# Editing a nanobody against a MafI family immunity protein

The target is a MafI family immunity protein from Streptomycetaceae.

Target sequence: MARPCSPPCREIVSMPAAYPSLTRALAEALVDVLWFIDGCEDEQMDPDDAVKVLEGVAYIVSNLSREQRDEFLDLLGTMAREEADPSRRAFLEEFPDDFGLVEDAV

Starting nanobody, numbered sequentially along the chain: QVQLVESGGGMVQPGGSLRLSCAASGFLIRFYNLSWVRRAPGKGPEWVSTINRKNGDTNYADSVKGRFTISRDNAKNTLYLQMNSLKPEDTALYYCAAAASRDGVDHWGQGTQVTVSS

This is the structural model for those sequences.
């Protein structure tokens, strides 16, 4: 039984060092989950369920304070600059626009 | 409140161009397949174009291929339809639609009128 991996599977064992912070570790985990869900084919995940999860996360992040949002944007930027995989880097770079974080609202 | 609001319609002469906009609020267009559908006077709805949520691939009805271009701007949460080389038969009320799956449209706009006449 083989299922396609979407997004691309990470290659070869990399022995990651401890993350710089708990916040960075949780953001990495969140992004990996969202990247997987966004990249699922319809036969892997019901599109209505995928949208429900993605919108649910978007709702949570829309309730961040301005200071919290700015911190998250800085973190996403750092993660993107350090990302070697072009597909994951693109997801990180587009994340603020895709999830509505670049709103110039109060 | 979930809303799709079309704009950019109007009267134009044959051969002219218009750009329609569809601004979304209350949901993020990035996660939906987005379509333009039109309804000519006395006719049923006709699918015009779709942009795929995952890869951004575009598809067009044969009647508009090469003349119309669908696009989106996720930062502005807005879908567009660039209409060139307009013909009288393009006269219709143009709607945008958002759907996560093939099982039906989740959100519809109210439409914007395009009239192509001499």

Every structure and outcome here comes from computation rather than measurement.

## Mutant 1

After Arg53Phe + Lys54Ser, the binder is predicted to hold the target far more loosely than the template (the best design so far, here the starting nanobody). In the template's CDR2, Lys54 hydrogen-bonds to the backbone of target Cys40, while Arg53 only grazes the target. Serine may be too short for that bond, but the mutant cannot be placed reliably.

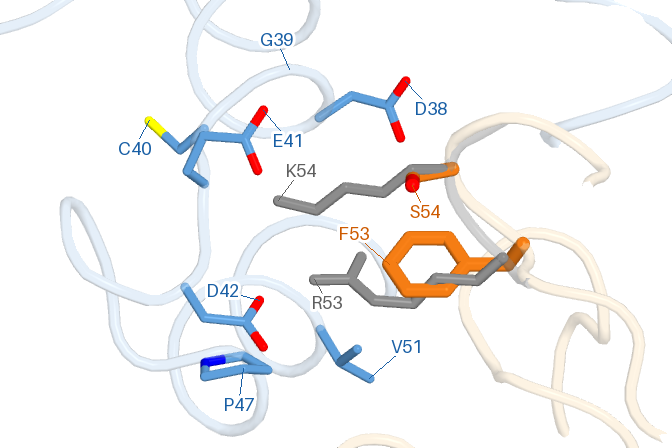
Arg53Phe + Lys54Ser laid onto the template's pose near target Cys40, Asp42 and Pro47, with old side chains gray, new ones orange and target residues blue. Each close-up shows one of several predicted models, with close polar atoms joined by dashes; some don't hold up in repeat predictions, and the text doesn't count them.

## Mutant 2

In silico, the affinity of Arg30Asn + Phe31Val falls far below the template's. In CDR1, Arg30 forms salt bridges with target Asp38 and Asp98, and Phe31 rests against target Leu54, Glu55 and Phe99. No dependable pose emerges, plausibly because asparagine lacks the charge and valine covers less surface.

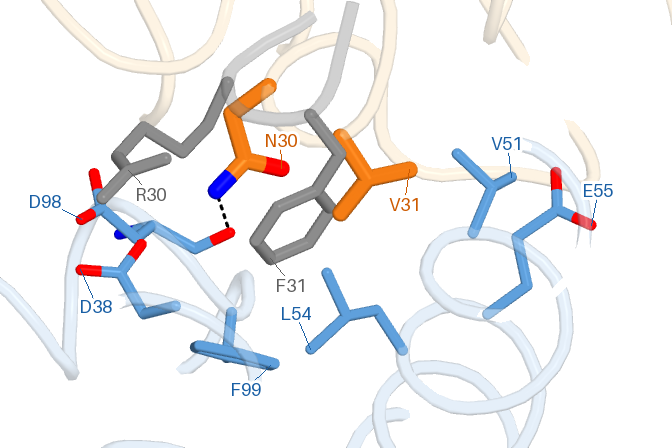
Arg30Asn + Phe31Val beside target Asp38, Leu54, Glu55, Asp98 and Phe99.

## Mutant 3

The prediction for Phe31Trp + Tyr32His: strongly affinity-reducing. The template's Tyr32 lies against target Val51, next to the patch under binder Phe31. Tryptophan may crowd that patch, and histidine offers less nonpolar surface, though the mutant's placement is too uncertain to tell.

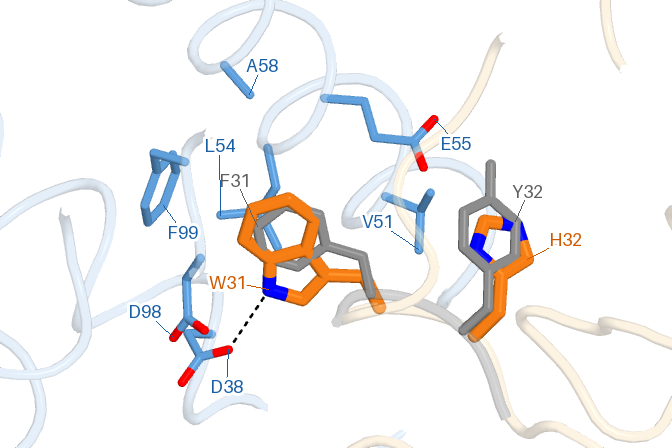
Phe31Trp + Tyr32His beside target Val51, Leu54, Glu55 and Phe99.

## Mutant 4

With Arg30Gln + Arg53Phe, the modelled grip is much looser than the template's, and no pose is convincing. Glutamine can hydrogen-bond but cannot replace binder Arg30's charge pairing with target Asp38 and Asp98. The second edit removes another positive charge near this acidic surface, so either could be responsible.

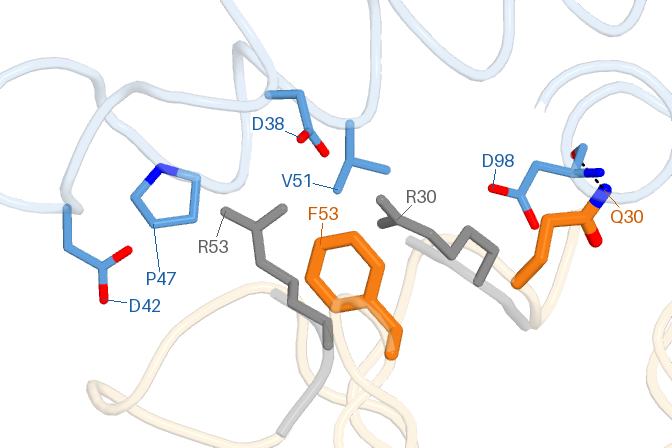
Arg30Gln + Arg53Phe beside target Asp38, Asp42, Pro47 and Asp98.

## Mutant 5

Computed affinity for Tyr32Asn + Arg53Lys declines sharply from the template's. Lysine keeps the charge of binder Arg53, which only brushes target Asp42, Pro47 and Val51. Losing the Tyr32 ring from target Val51 therefore seems the likelier cause, although there is no reliable structure to check.

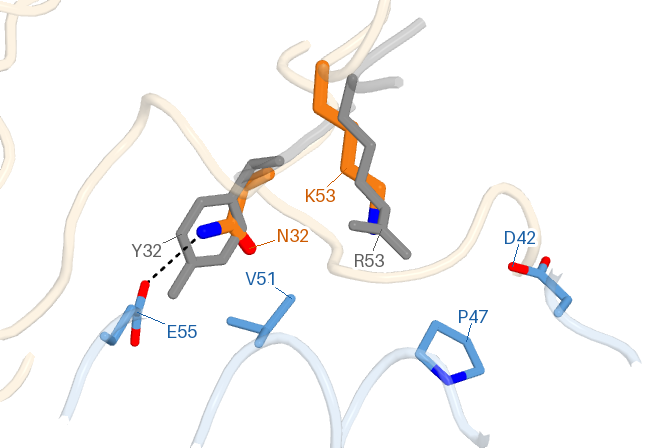
Tyr32Asn + Arg53Lys beside target Asp42, Pro47, Val51 and Glu55.

## Mutant 6

Phe31Trp + Tyr32Asn is predicted to be strongly affinity-reducing. Both binder rings covering target Val51, Leu54, Glu55 and Phe99 change, one growing and one disappearing, and the binding position becomes uncertain. Each edit has appeared in an earlier unfavorable pair, but neither has been isolated.

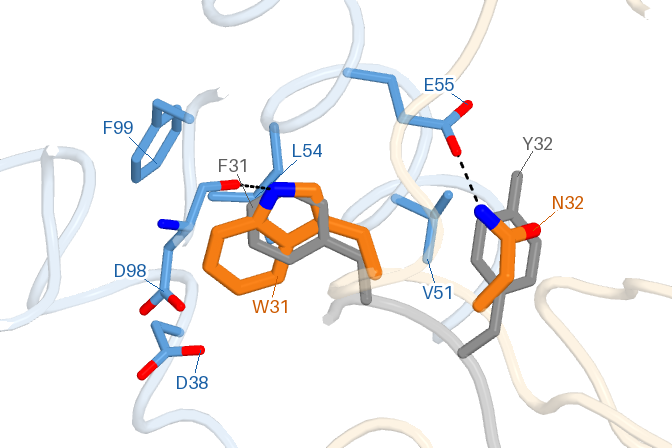
Phe31Trp + Tyr32Asn beside target Val51, Leu54, Glu55 and Phe99.

## Mutant 7

After Asn52Asp + Ala99Gly, the binder is expected to hold on about as tightly as the template. Neither position touches the target consistently, before or after. In CDR3, Ala100 replaces Ser101 against target Pro47, and Asp103 no longer sits close to target Asp48. These shifts bring no clear gain, so the template stays.

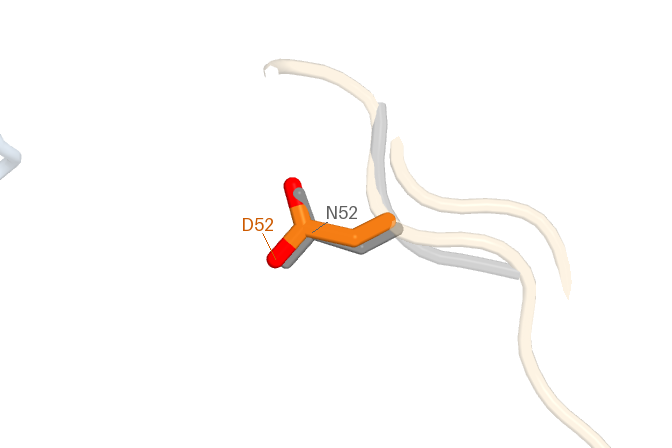
Asn52Asp, with no target residue close enough to draw.

## Mutant 8

In silico, Ser101Arg + Asp103Gly improves affinity over the template. Binder Arg101 keeps serine's contact with target Pro47 and adds salt bridges to target Asp46 and Asp48. Binder Gly103 makes no lasting contact, but the negative charge that faced target Asp48 is gone. Both changes plausibly suit this acidic patch, and both enter the template.

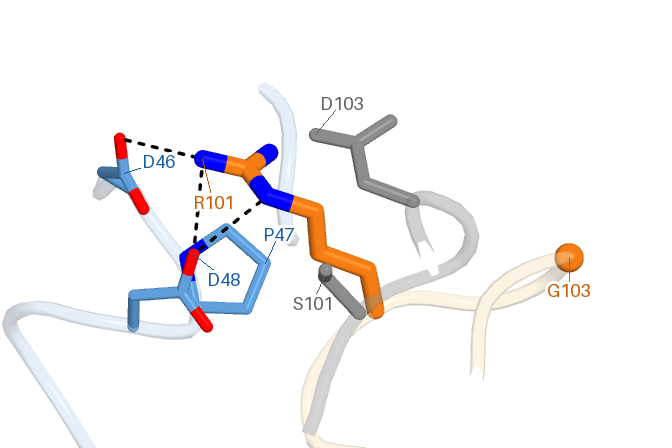
Ser101Arg + Asp103Gly beside target Asp46, Pro47 and Asp48.

## Mutant 9

The prediction for Leu28Phe + Ile29Val: affinity-enhancing. Binder residue 28 keeps its backbone hydrogen bond to target Glu55, but where leucine met target Phe99, phenylalanine lies along the target helix at Ala58, Tyr59 and Ser62. Binder residue 29 has no steady contact in either form.

Nearby, binder Phe31 gains contact with target Val51, and binder Tyr32 hydrogen-bonds to target Glu55, suggesting that CDR1 seats better as a whole. Both edits are carried forward.

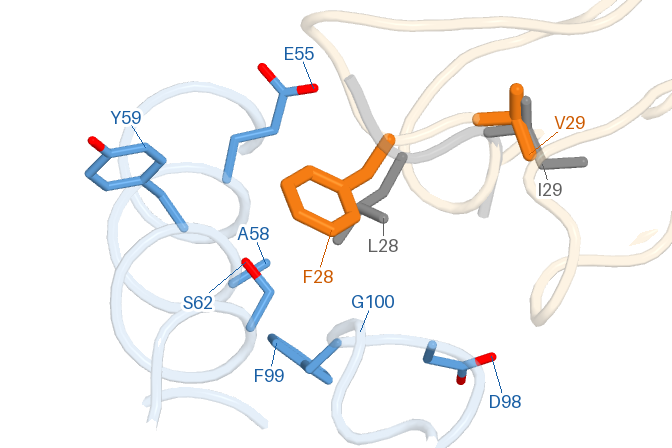
Leu28Phe + Ile29Val beside target Glu55, Ala58, Tyr59, Ser62 and Phe99.

## Mutant 10

After Lys54Arg + Arg101Ser, the binder is predicted to hold on more loosely than the template. Binder Lys54 by now hydrogen-bonds to the backbone of target Asp38 and Cys40, whereas arginine touches target Glu41 and pairs with Asp42. Binder Ser101 still meets target Pro47, but the bridges to Asp46 and Asp48 vanish. New salt bridges from binder Arg102 to target Asp42 and Glu43 apparently do not compensate.

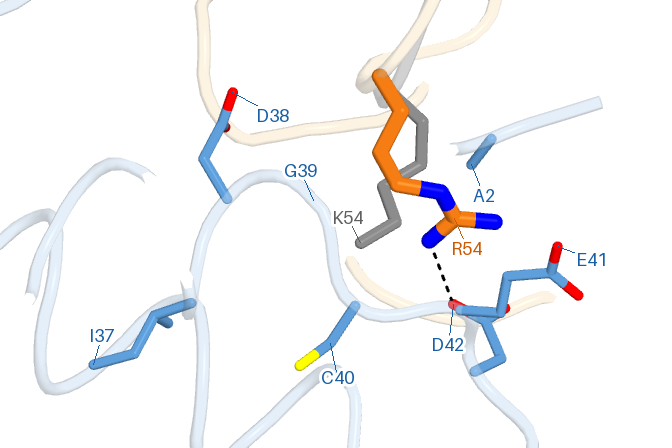
Lys54Arg beside target Asp38, Cys40, Glu41 and Asp42.

## Mutant 11

Modelled affinity for Phe28Leu + Val29Leu drops far below the template's. Binder Leu28 leaves target Ala58, Tyr59 and Ser62 and returns to Phe99, while binder residue 29 still has no regular partner. Binder Phe31 also loses target Val51, and binder Tyr32 loses target Glu55. This reversal supports a ring at position 28, though Leu29 could also alter the loop.

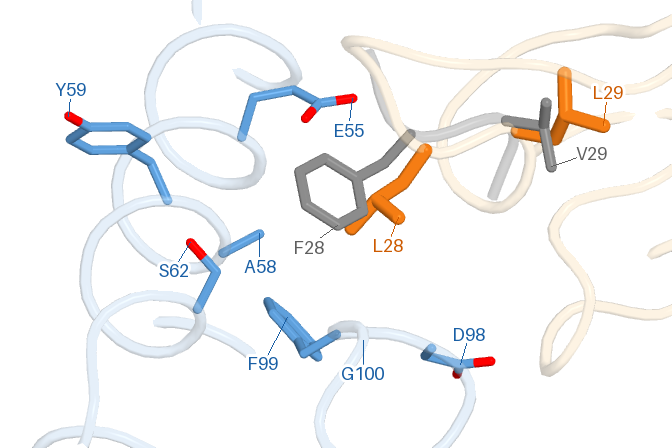
Phe28Leu + Val29Leu beside target Glu55, Ala58, Tyr59, Ser62 and Phe99.

## Mutant 12

Phe28Tyr + Arg53Lys is computed to be affinity-reducing. Binder Tyr28 hydrogen-bonds to target Ser62 and lies against Glu55 and Ala58, but loses Tyr59. The template's Arg53 now pairs with target Asp42 and rests on Pro47, both of which lysine merely skims. Binder Phe31 also loses target Val51. The added hydrogen bond seems not to repay these losses.

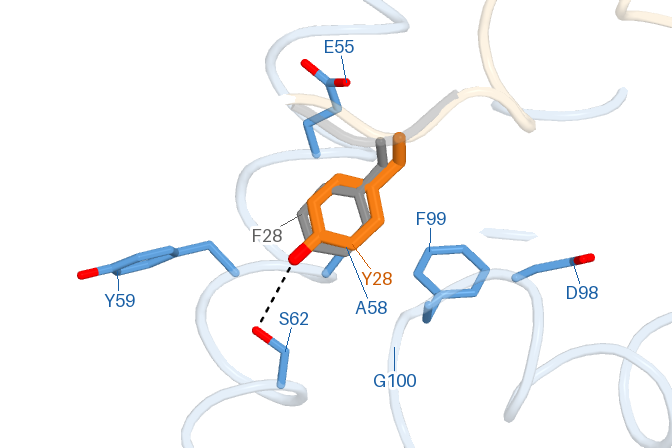
Phe28Tyr beside target Glu55, Ala58, Tyr59 and Ser62.

## Mutant 13

With Phe27Asn + Lys54Tyr, the predicted hold is far looser than the template's, and no trustworthy pose results. Tyrosine lacks the amino group that binder Lys54 offers to the backbone of target Asp38 and Cys40. Binder Phe27 hardly reaches target Glu55, but it may support CDR1's shape.

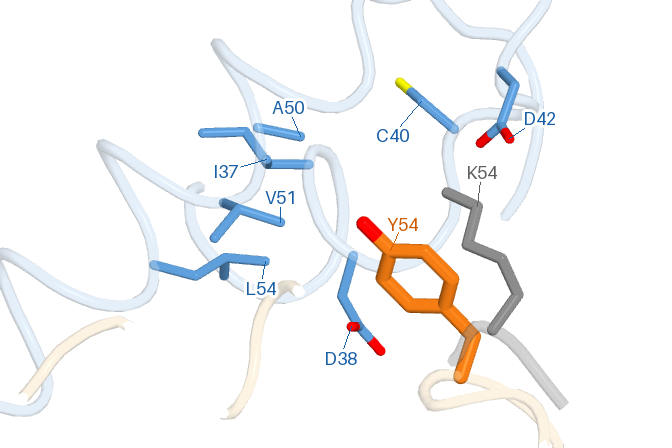
Lys54Tyr laid onto the template's pose near target Ile37, Asp38, Cys40 and Asp42.

## Mutant 14

In silico, Phe31Ile + Arg101Tyr has much lower affinity than the template. The edits remove the binder ring covering target Val51, Leu54, Glu55 and Phe99, and the charge paired with target Asp46 and Asp48. Either loss could matter, and the new side chains cannot be located with confidence.

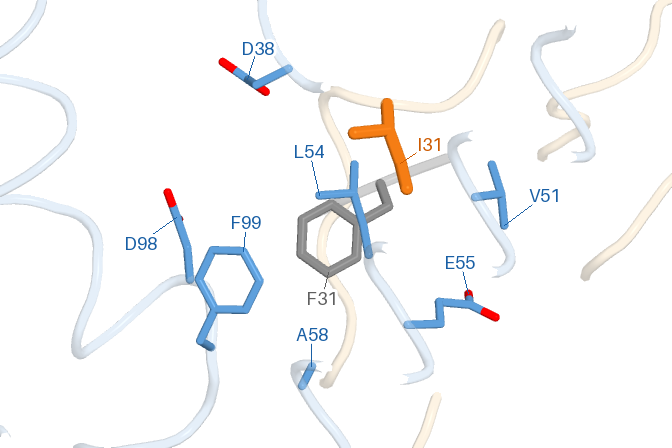
Phe31Ile beside target Val51, Leu54, Glu55 and Phe99.

## Mutant 15

The prediction for Ala99Gly + Ala100Val: affinity-enhancing. Binder residue 99 still has no steady contact, and Val100 touches target Pro47 and Val51 just as alanine did, while binder Arg53 loses target Pro47. These contacts do not explain the gain, though the larger valine may fill the nonpolar patch more fully. Both edits join the template.

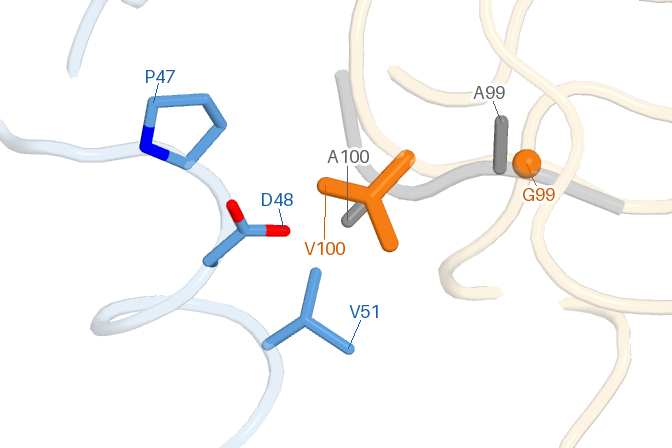
Ala99Gly + Ala100Val beside target Pro47, Asp48 and Val51.

## Mutant 16

After Tyr32Arg + Val100Gln, the binder is expected to hold on far more loosely than the template. Binder Arg32 keeps target Val51 and trades tyrosine's packing and hydrogen bond at Glu55 for a salt bridge. Binder Gln100 keeps target Val51 but loses Pro47, and binder Phe31 loses target Val51. Long polar side chains appear to suit this patch poorly, even with a matching charge.

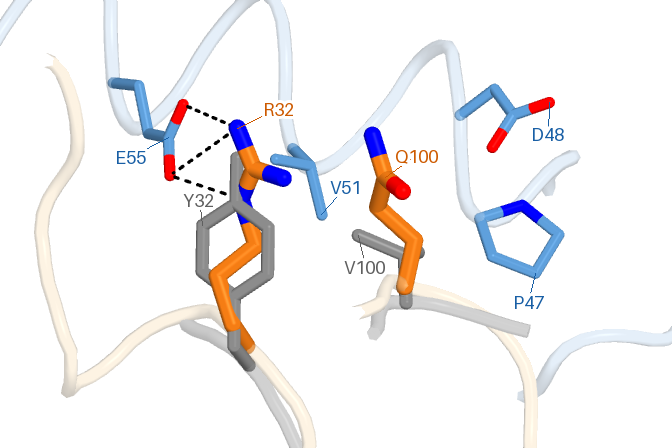
Tyr32Arg + Val100Gln beside target Pro47, Asp48, Val51 and Glu55.

## Mutant 17

Computed affinity for Phe28Gly + Phe31Val falls steeply relative to the template. The two binder rings together span the target helix from Val51 to Ser62. Glycine and valine probably cannot cover that surface, and the mutant finds no well-defined pose.

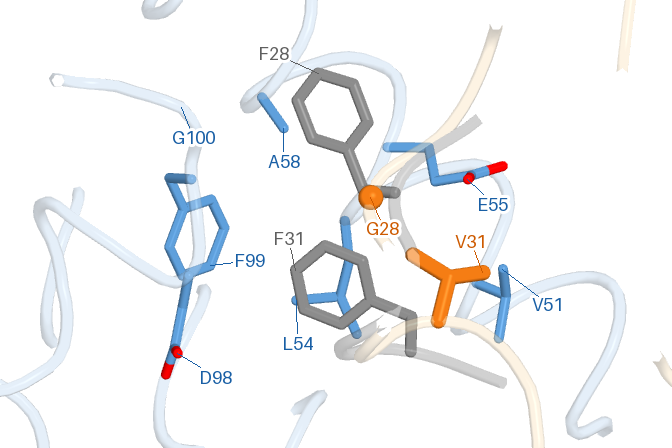
Phe28Gly + Phe31Val laid onto the template's pose near target Val51, Leu54, Glu55, Ala58 and Phe99.

## What this target wants

The best design is mutant 15, predicted to bind far better than the start. It carries Leu28Phe + Ile29Val + Ala99Gly + Ala100Val + Ser101Arg + Asp103Gly.

Final sequence: QVQLVESGGGMVQPGGSLRLSCAASGFFVRFYNLSWVRRAPGKGPEWVSTINRKNGDTNYADSVKGRFTISRDNAKNTLYLQMNSLKPEDTALYYCAAGVRRGGVDHWGQGTQVTVSS

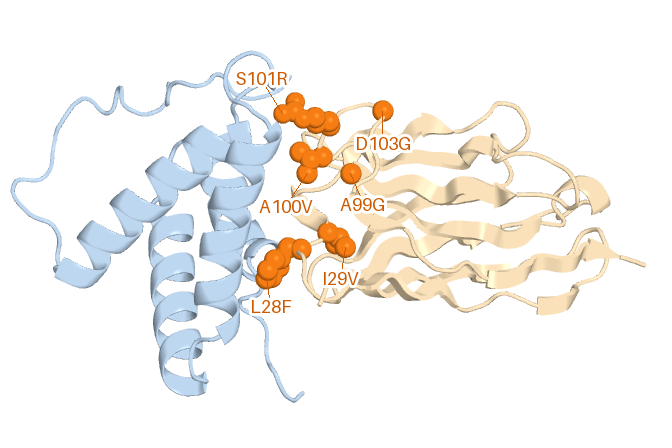
The final complex, with the target pale blue, the binder pale orange and side chains that differ from the start as orange spheres.

The predictions favor aromatic and nonpolar cover on the target's helical face. That means binder Phe28 against target Ala58, Tyr59 and Ser62; binder Phe31 against target Val51, Leu54 and Phe99; binder Tyr32 bonded to target Glu55; and binder Val100 over target Pro47 and Val51.

Around that core, they favor positive side chains: binder Arg30 at target Asp38 and Asp98, Arg53 at target Asp42, Arg101 at target Asp46 and Asp48, and Lys54 at the backbone of target Asp38 and Cys40.

They disfavor replacing the binder's rings at 28, 31 and 32, even with other rings, removing those positive charges, or giving up packing for an extra polar bond. An acid at binder position 103 also looks best avoided. Because every mutant carries two edits, each single-position preference remains an inference.